# Recognition of a TIM barrel protein by a minibinder

The target was a xylose isomerase-like TIM barrel domain-containing protein from Bacillota: MTCKFGMPTLIEKDTILDNVILCNELELDFVELNMNLPYCMPDKNNPEKMLKLMEEYNINFTLHFPEEIDFGCFYDEIRHANILLFNNMAIWASKFRVEKINIHLNPGIYFTLPEEKVFVYDRHREIFIEKFIDSMIKIIDIAKPLGIKVCVENMKVHDFMEEAFRKMASIDDLYFTWDVGHDAMSNYKMKEIYLKNPHKVSHMHLHDYNGNSDHQILFEGIIPIKERIKFAEENNLTVVIETKTEEALRKSIKRL

The starting design was a 63-residue minibinder: MVQQIPRREIRRMTREEREENMEVLAQAARDYLEIYLATGDEAALFNVRYALGQIGLYAAVKD

This is the structural model for those sequences.
């Protein structure tokens, strides 16, 4: 049983090649393309170029879908446009053997009231979950024939989001990304769900949490990093070492 | 298609295991070459090059 380790495309880099060179130097297995970064966009990176990088450097790619794209949006015009974007990006990604696309479960907007924050998606939880699950079924139908697993990532988990994850655990061909730092910030609410459904977990974002901030260098925080890696190995996950800088990534790799 | 093998996993293998995998990859390369020669399928040609690259990674391990 084993897992693959990768790195994200870094904001401090200028090209996919710069990230691939670092990935190869660190002997990592893949690069997760952050599609919020203009240098990662499909129109700048034809599939033949990407296949050549895979061949030359013995690396693969995973894809992190743009973070602000909301598959639970109440306006169907917007939600359907987001699904169209997923369709076009998934087709492009499939041409260079991407096997996993990471998406977020977005908490949406909130109102700051005198005594509480009220999330619109929490107040209208049934509508939100229905819209999000409808989107998941549609993007699974796109991704599955292309050989791509859709992986839904836990963010900072509120109760309404935890309910959505519990419902999604029963959806065939939908998978999860365990973001261990976000989970630690949420008192490990997702850990129980993931340990009970290990076959649904396909991808991991690995970083540490120091009690105040996530994205910390591995082994500098309070997360039981060795236990998370053991889970990843037992279930053949792809694991992104999700520190924000090259320096932090290098320090984290040395401790593995 | 020919799948990536992590370099650290190659290093954990015994010599016998690495040699067995090199033989599997060599057969895969021959099979994909036949497909390419029969059809012109460029994806098959990519798999030939990729399999040969993977063999190189196995061969580079020093016991």
């Amino acid at each position: 049983m084993t897992c693959k380790f990768g790195m994200p495309t870094l904001i401090e880099k200028d090209t996919i090649l710069d990230n691939v060179i670092l990935c190869n130097e660190l002997e990592l297995d893949f690069v997760e393309l952050n599609m919020n970064l203009p240098y990662c966009m499909p129109d700048k990176n034809n599939p033949e170029k990407m296949l050549k990088l895979m061949e030359e450097y013995n690396i693969n790619f995973t894809l992190h879908f743009p973070e602000e794209i909301d598959f639970g949006c109440f306006y169907d015009e917007i939600r359907h446009a987001n699904i169209l974007l997923f369709n076009n990006m998934a087709i492009w990604a499939s041409k260079f053997r991407v096997e996993k696309i990471n998406i977020h479960l977005n908490p949406g907007i909130y109102f700051t009231l005198p005594e509480e924050k009220v999330f619109v998606y929490d107040r209208h939880r049934e509508i939100f979950i229905e819209k999000f699950i409808d989107s998941m079924i549609k993007i699974i139908d796109i991704a599955k024939p292309l050989g791509i697993k859709v992986c839904v990532e836990n963010m900072k988990v509120h109760d309404f989001m935890e309910e959505a994850f519990r419902k999604m655990a029963s959806i065939d061909d939908l998978y999860f990304t365990w973001d261990v730092g976000h989970d630690a910030m949420s008192n490990y609410k997702m850990k129980e769900i993931y340990l009970k459904n290990p076959h649904k977990v396909s991808h991991m974002h690995l970083h540490d949490y120091n009690g105040n901030s996530d994205h910390q260098i591995l082994f500098e925080g309070i997360i039981p990093i060795k236990e998370r890696i053991k889970f990843a190995e037992e279930n053949n996950l792809t694991v992104v070492i999700e520190t924000k800088t090259e320096e932090a990534l290098r320090k984290s790799i040395k401790r593995l | 298609m020919v799948q990536q093998i992590p370099r650290r996993e190659i290093r954990r293998m015994t010599r016998e295991e690495r040699e067995e995998n090199m033989e599997v990859l060599a057969q895969a390369a021959r099979d994909y070459l036949e497909i390419y020669l029969a059809t012109g399928d460029e994806a098959a040609l990519f798999n030939v090059r990729y399999a040969l690259g993977q063999i190189g990674l196995y061969a580079a391990v020093k016991d």

The site combined loop, strand and helical surfaces. The binder's opening loop lay against target Lys4, Asp29 and Asn60, its first helix met target Phe5, Asn24 and Glu27, and its third helix faced target Leu51, Glu55, Asn58 and Arg97.

All structures and outcomes described here were computed predictions, not experimental measurements. Each mutant was made from, and compared with, the baseline, meaning the best design up to that point.

## 1. Phenylalanine 46 to methionine

The phenylalanine 46 to methionine substitution greatly reduced predicted affinity. In the baseline, this third-helix ring rested against target Leu51 and Arg97, whereas the mutant could not be placed reliably. Methionine is also hydrophobic, but its flexible chain may have been a poor substitute for a broad, rigid face.

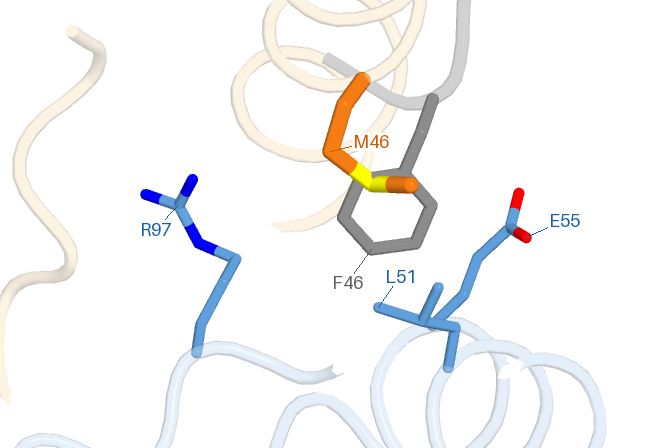
Phenylalanine 46 (gray) to methionine (orange), with target Leu51, Glu55 and Arg97 (blue). Only one of the repeated predictions is pictured each time, with dashes for its possible hydrogen bonds; the text follows the consensus of the predictions, so the two can differ.

## 2. Asparagine 47 to glutamine

Once asparagine 47 became glutamine, the modelled binder was neither tighter nor weaker. Asn47, in the third helix, had hydrogen-bonded to target Arg97, which the longer amide only grazed. Losing the bond had little apparent cost here, and the baseline stood.

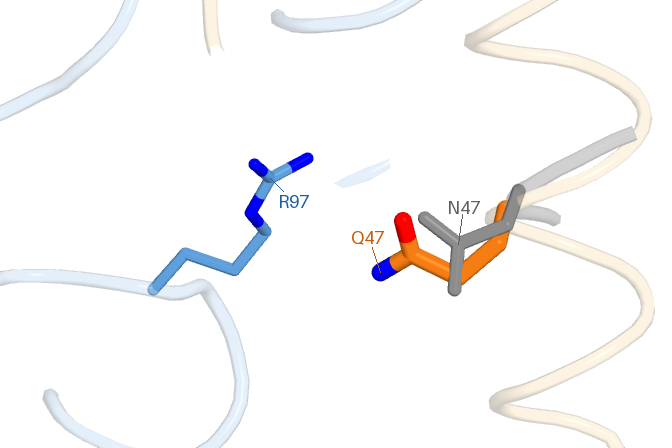
Asparagine 47 to glutamine, beside target Arg97.

## 3. Phenylalanine 46 to histidine

Changing phenylalanine 46 to histidine pushed predicted binding sharply downward. The packing against target Leu51 and Arg97 gave way to an uncertain binding arrangement. Histidine's ring is smaller and more polar, so aromatic character alone seemed insufficient.

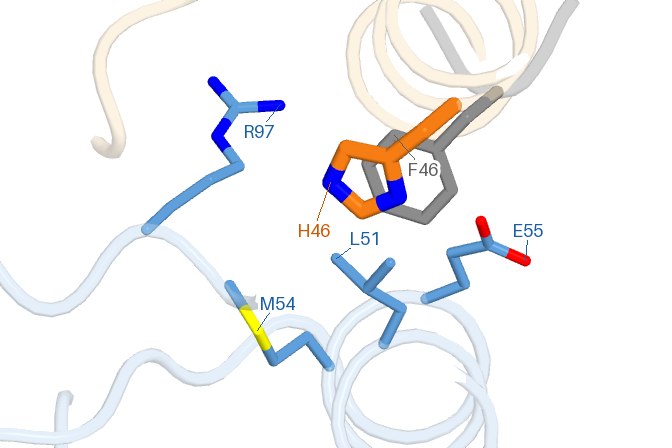
Phenylalanine 46 to histidine, among target Leu51, Met54, Glu55 and Arg97.

## 4. Isoleucine 35 to glutamate

In the modelled complex, the isoleucine 35 to glutamate mutant bound more favorably than the baseline. Neither side chain at this second-helix position touched the target consistently, so contacts did not explain the gain. Glu35 was carried forward in the new baseline.

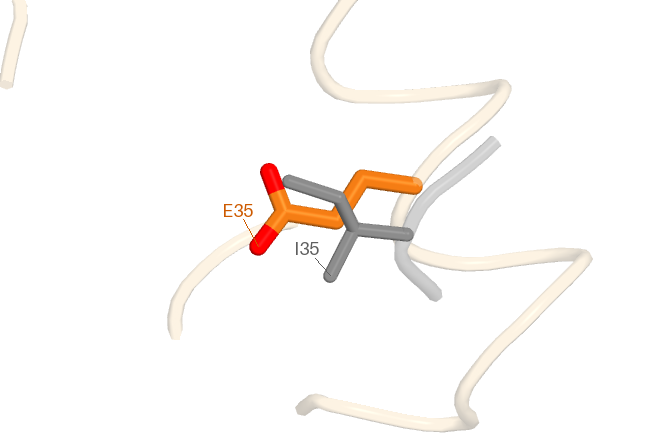
Isoleucine 35 to glutamate, with no target residue near enough to draw.

## 5. Asparagine 47 to glutamine, with Glu35 present

When the new baseline received the asparagine 47 to glutamine change, it was predicted to bind less strongly. The hydrogen bond to target Arg97 again dwindled to a faint contact, although binder Gln54 gained one to target Asn58. Since the same change had been neutral earlier, its cost appeared to depend on the rest of the binder. Asn47 stayed.

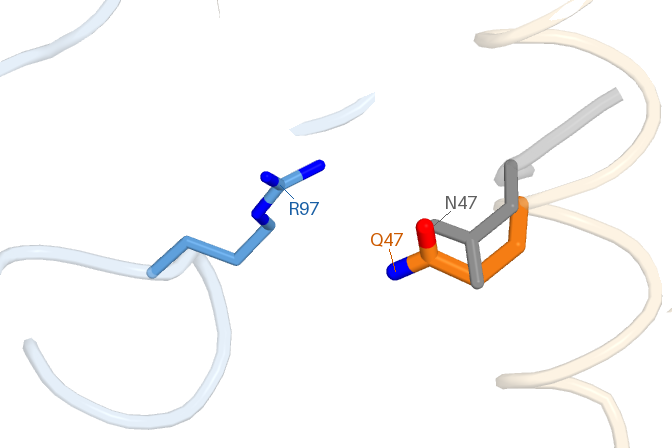
Asparagine 47 to glutamine in the Glu35 binder, beside target Arg97.

## 6. Glutamine 4 to serine

Following the glutamine 4 to serine change, the binder was expected to hold the target far less tightly. From the opening loop, Gln4 had hydrogen-bonded to target Lys4 and Asn60 and to the backbones of Asp29 and Asn58, while nestling against Lys4, Asp29 and Asn60.

Serine kept the bonds to Lys4 and Asn60 and added one from its own backbone to Lys4, but lost the packing and the bonds to the target backbone, probably for lack of reach. Elsewhere, binder Tyr50 gained a hydrogen bond to the backbone of target Ile59, and binder Phe46 lost contact with target Met54.

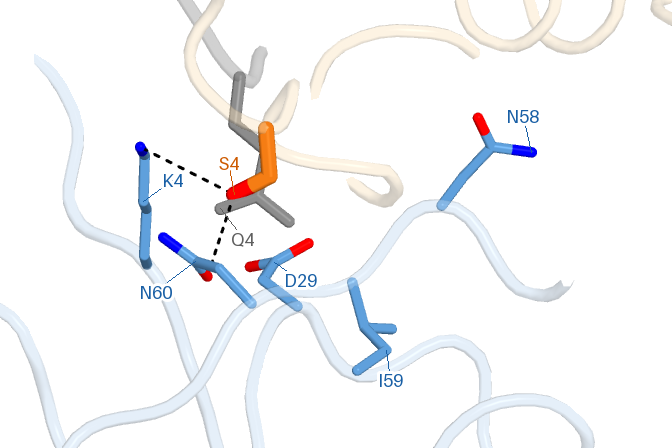
Glutamine 4 to serine, among target Lys4, Asp29, Asn58, Ile59 and Asn60.

## 7. Glutamate 9 to lysine

The glutamate 9 to lysine substitution severely reduced computed affinity. Glu9, in the first helix, had only brushed target Thr2, yet the mutant had no dependable placement. So light a contact did not explain the loss, though adding positive charge to an arginine-rich helix may have contributed.

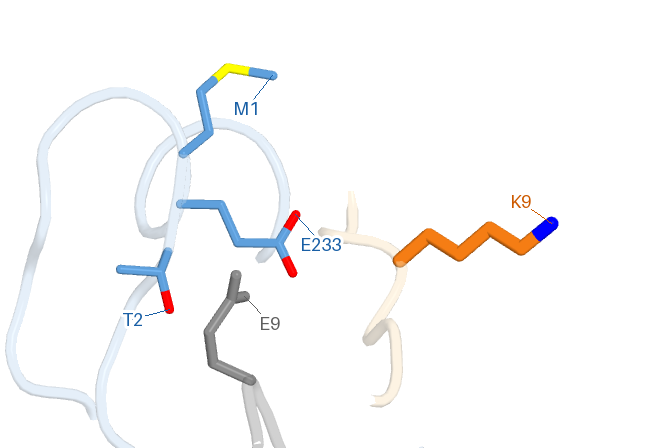
Glutamate 9 to lysine, overlaid on the baseline pose, near target Met1, Thr2 and Glu233.

## 8. Glutamine 4 to glutamate

With glutamine 4 changed to glutamate, the design became a weaker predicted binder. Glu4 formed a salt bridge with target Lys4 and kept the hydrogen bond to Asn60, but lost its packing and its bonds to the Asp29 and Asn58 backbones. Binder Met1 and Phe46 also lost their packing against target Arg97 and Met54, respectively. Glutamate has glutamine's length without its hydrogen-bond donor; taken with serine, this suggested that both features mattered.

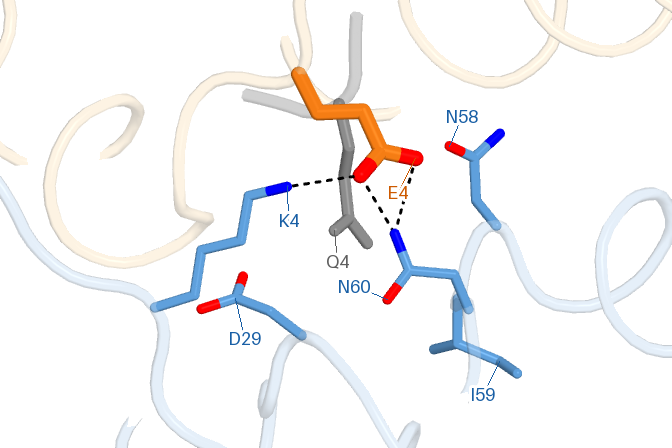
Glutamine 4 to glutamate, among target Lys4, Asp29, Asn58, Ile59 and Asn60.

## 9. Alanine 43 to glutamine

Changing alanine 43 to glutamine left predicted binding essentially where it was. The small third-helix residue had scarcely reached target Arg97, whereas glutamine hydrogen-bonded to it. Binder Gln54 also gained packing and a hydrogen bond with target Asn58. Such polar contacts may merely have replaced bonds to water, and the change was not kept.

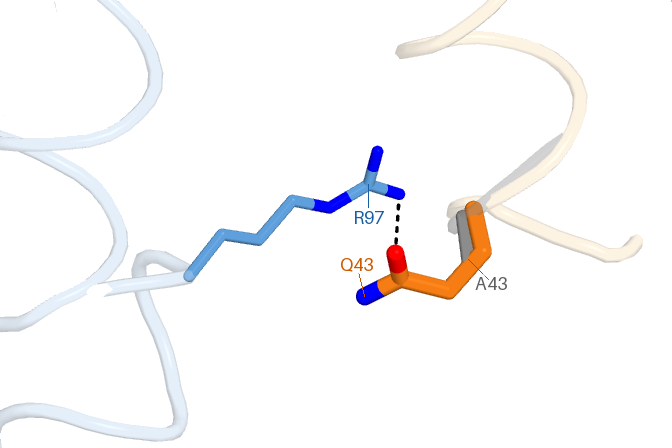
Alanine 43 to glutamine, beside target Arg97.

## 10. Phenylalanine 46 to isoleucine

The phenylalanine 46 to isoleucine mutant was modelled as binding far less favorably than the baseline. Phe46 had lain against target Leu51, Met54, Glu55 and Arg97, but isoleucine yielded no trustworthy complex. Together with methionine and histidine, this suggested a patch suited to a side chain that was at once large, flat and nonpolar.

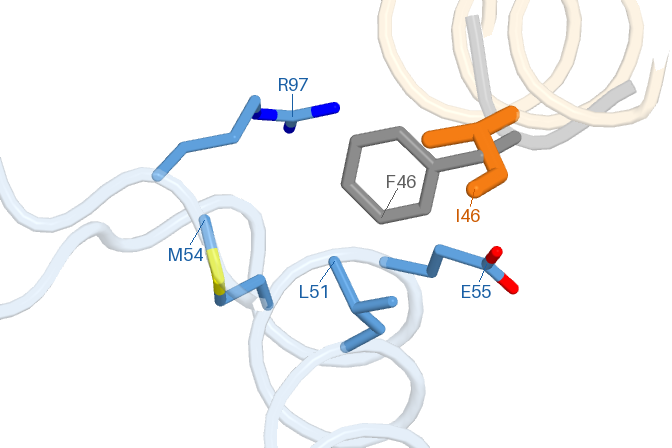
Phenylalanine 46 to isoleucine, among target Leu51, Met54, Glu55 and Arg97.

## 11. Tyrosine 58 to leucine

When its tyrosine 58 was changed to leucine, the binder was predicted to bind much more strongly. Neither residue, late in the third helix, made a persistent target contact, and binder Gln4 even lost its packing against target Asn60. The contacts did not account for the gain, although leucine's preference for helices might have steadied the fold. Leu58 joined Glu35 in the baseline.

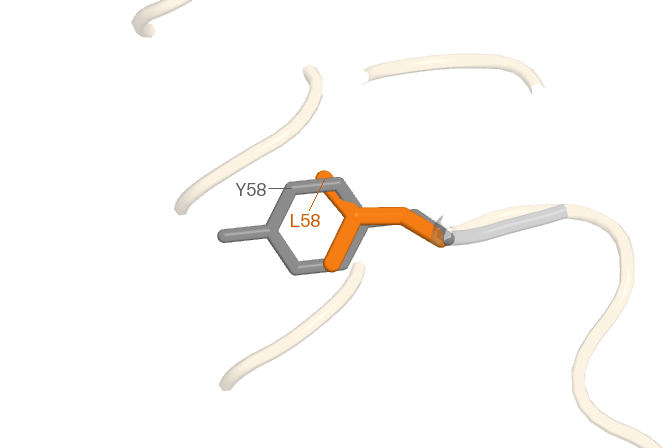
Tyrosine 58 to leucine, with no target residue near enough to draw.

## 12. Arginine 8 to lysine

After the arginine 8 to lysine change, the binder was expected to bind far less tightly. Arg8 had extended from the first helix to lie against target Phe5, while the mutant's position was uncertain. Lysine preserved the charge, which pointed to a role for arginine's reach or its flat guanidinium group.

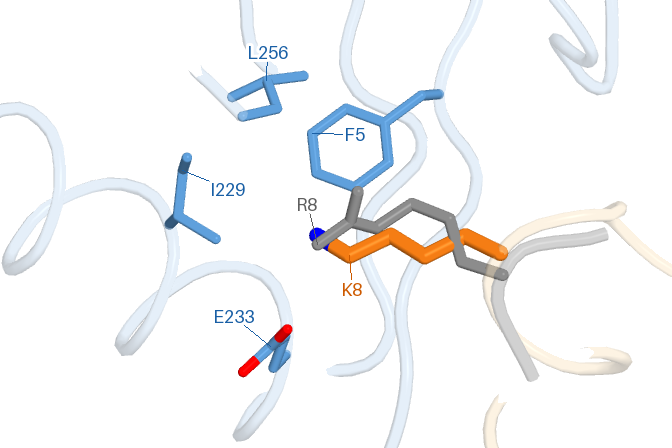
Arginine 8 to lysine, overlaid on the baseline pose, near target Phe5, Ile229, Glu233 and Leu256.

## 13. Leucine 57 to proline

The leucine 57 to proline substitution reduced predicted affinity. Proline pressed against target Asn58, which leucine had only skimmed. However, binder Tyr50 lost its packing and backbone hydrogen bond with that residue, and binder Phe46 lost its packing with target Glu55. Proline lacks a backbone amide hydrogen and may have distorted the third helix.

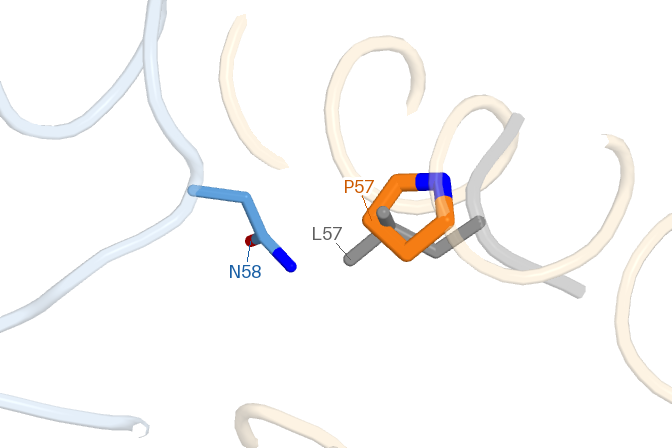
Leucine 57 to proline, beside target Asn58.

## 14. Methionine 1 to tyrosine

Once methionine 1 became tyrosine, computed binding was neither appreciably tighter nor weaker. Both side chains leaned on target Arg97 from the tip of the opening loop, suggesting that either bulky group could serve. The baseline kept Met1.

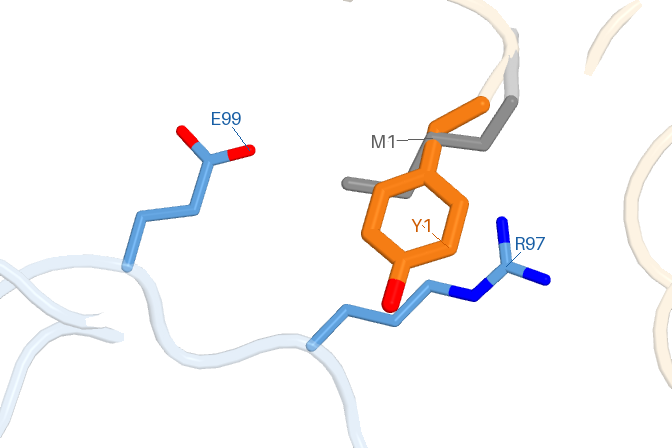
Methionine 1 to tyrosine, near target Arg97 and Glu99.

## 15. Arginine 11 to lysine

Changing arginine 11 to lysine moved predicted binding in neither direction. Both first-helix residues formed a salt bridge with target Glu27, so positive charge seemed sufficient here, unlike at position 8. Arg11 was retained.

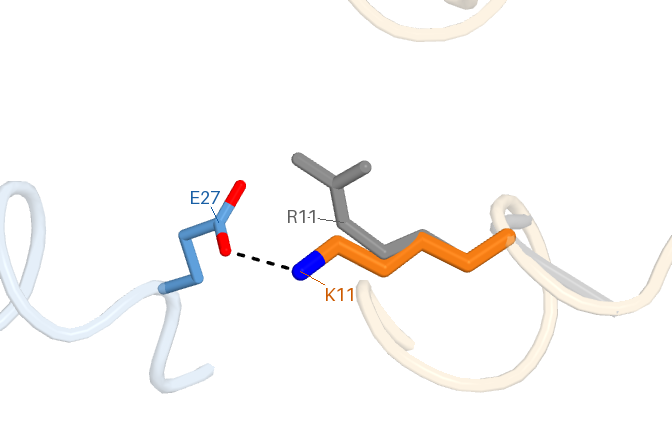
Arginine 11 to lysine, beside target Glu27.

## 16. Arginine 8 to valine

In the computed complex, the arginine 8 to valine mutant bound far less favorably than the baseline. Valine gave up the contact with target Phe5 and only glanced off target Thr2 and Cys3. As with lysine, the loss was consistent with a need for arginine's length and planar tip.

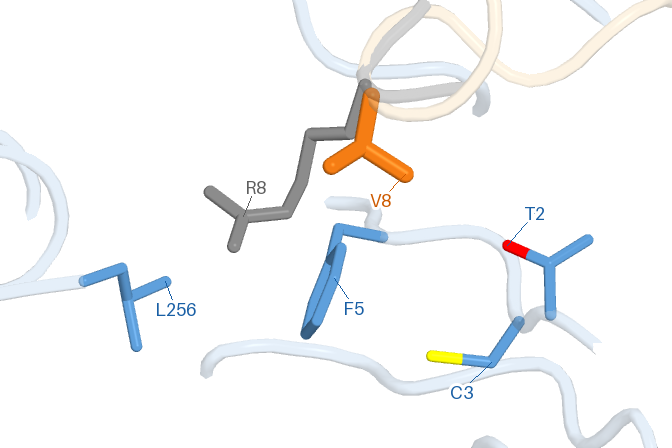
Arginine 8 to valine, near target Thr2, Cys3, Phe5 and Leu256.

## The resulting design

The best design combined isoleucine 35 to glutamate with tyrosine 58 to leucine: MVQQIPRREIRRMTREEREENMEVLAQAARDYLEEYLATGDEAALFNVRYALGQIGLLAAVKD

It was predicted to bind far better than the starting design, with a confidently modelled interface, although neither changed residue made steady contact with the target.

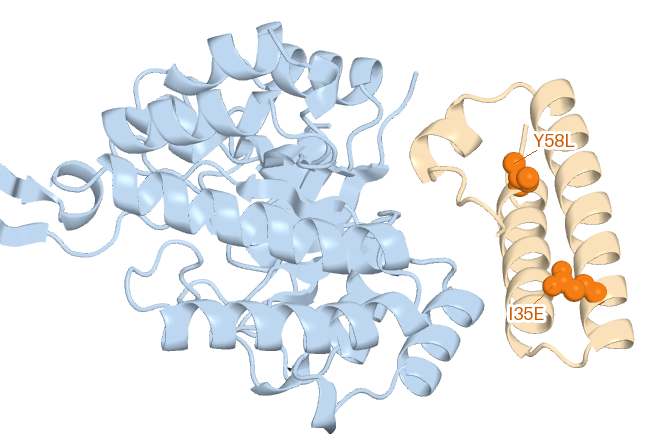
The whole final complex, with the target pale blue, the binder pale orange, and binder Glu35 and Leu58 as orange spheres.

## What the predictions favored

Three binder side chains appeared to carry the interface. The predictions favored a large nonpolar ring at position 46, against target Leu51, Met54, Glu55 and Arg97. At position 4 they favored glutamine's long amide, which reached target Lys4, Asn60 and the neighboring backbone. At position 8 they favored arginine, against target Phe5.

Other positions were more tolerant. Either arginine or lysine served at 11, methionine or tyrosine at 1, and alanine or glutamine at 43, while asparagine was the safer choice at 47. Binder Arg7, Arg12, Arg49 and Tyr50 also contacted the target in the final model but were never varied. Away from direct contact, glutamate at 35 and leucine at 58 were preferred.

The predictions argued against smaller or more polar replacements for Phe46, shortening or charging Gln4, exchanging Arg8 even for lysine, reversing the charge of Glu9, and placing proline at position 57 in the third helix.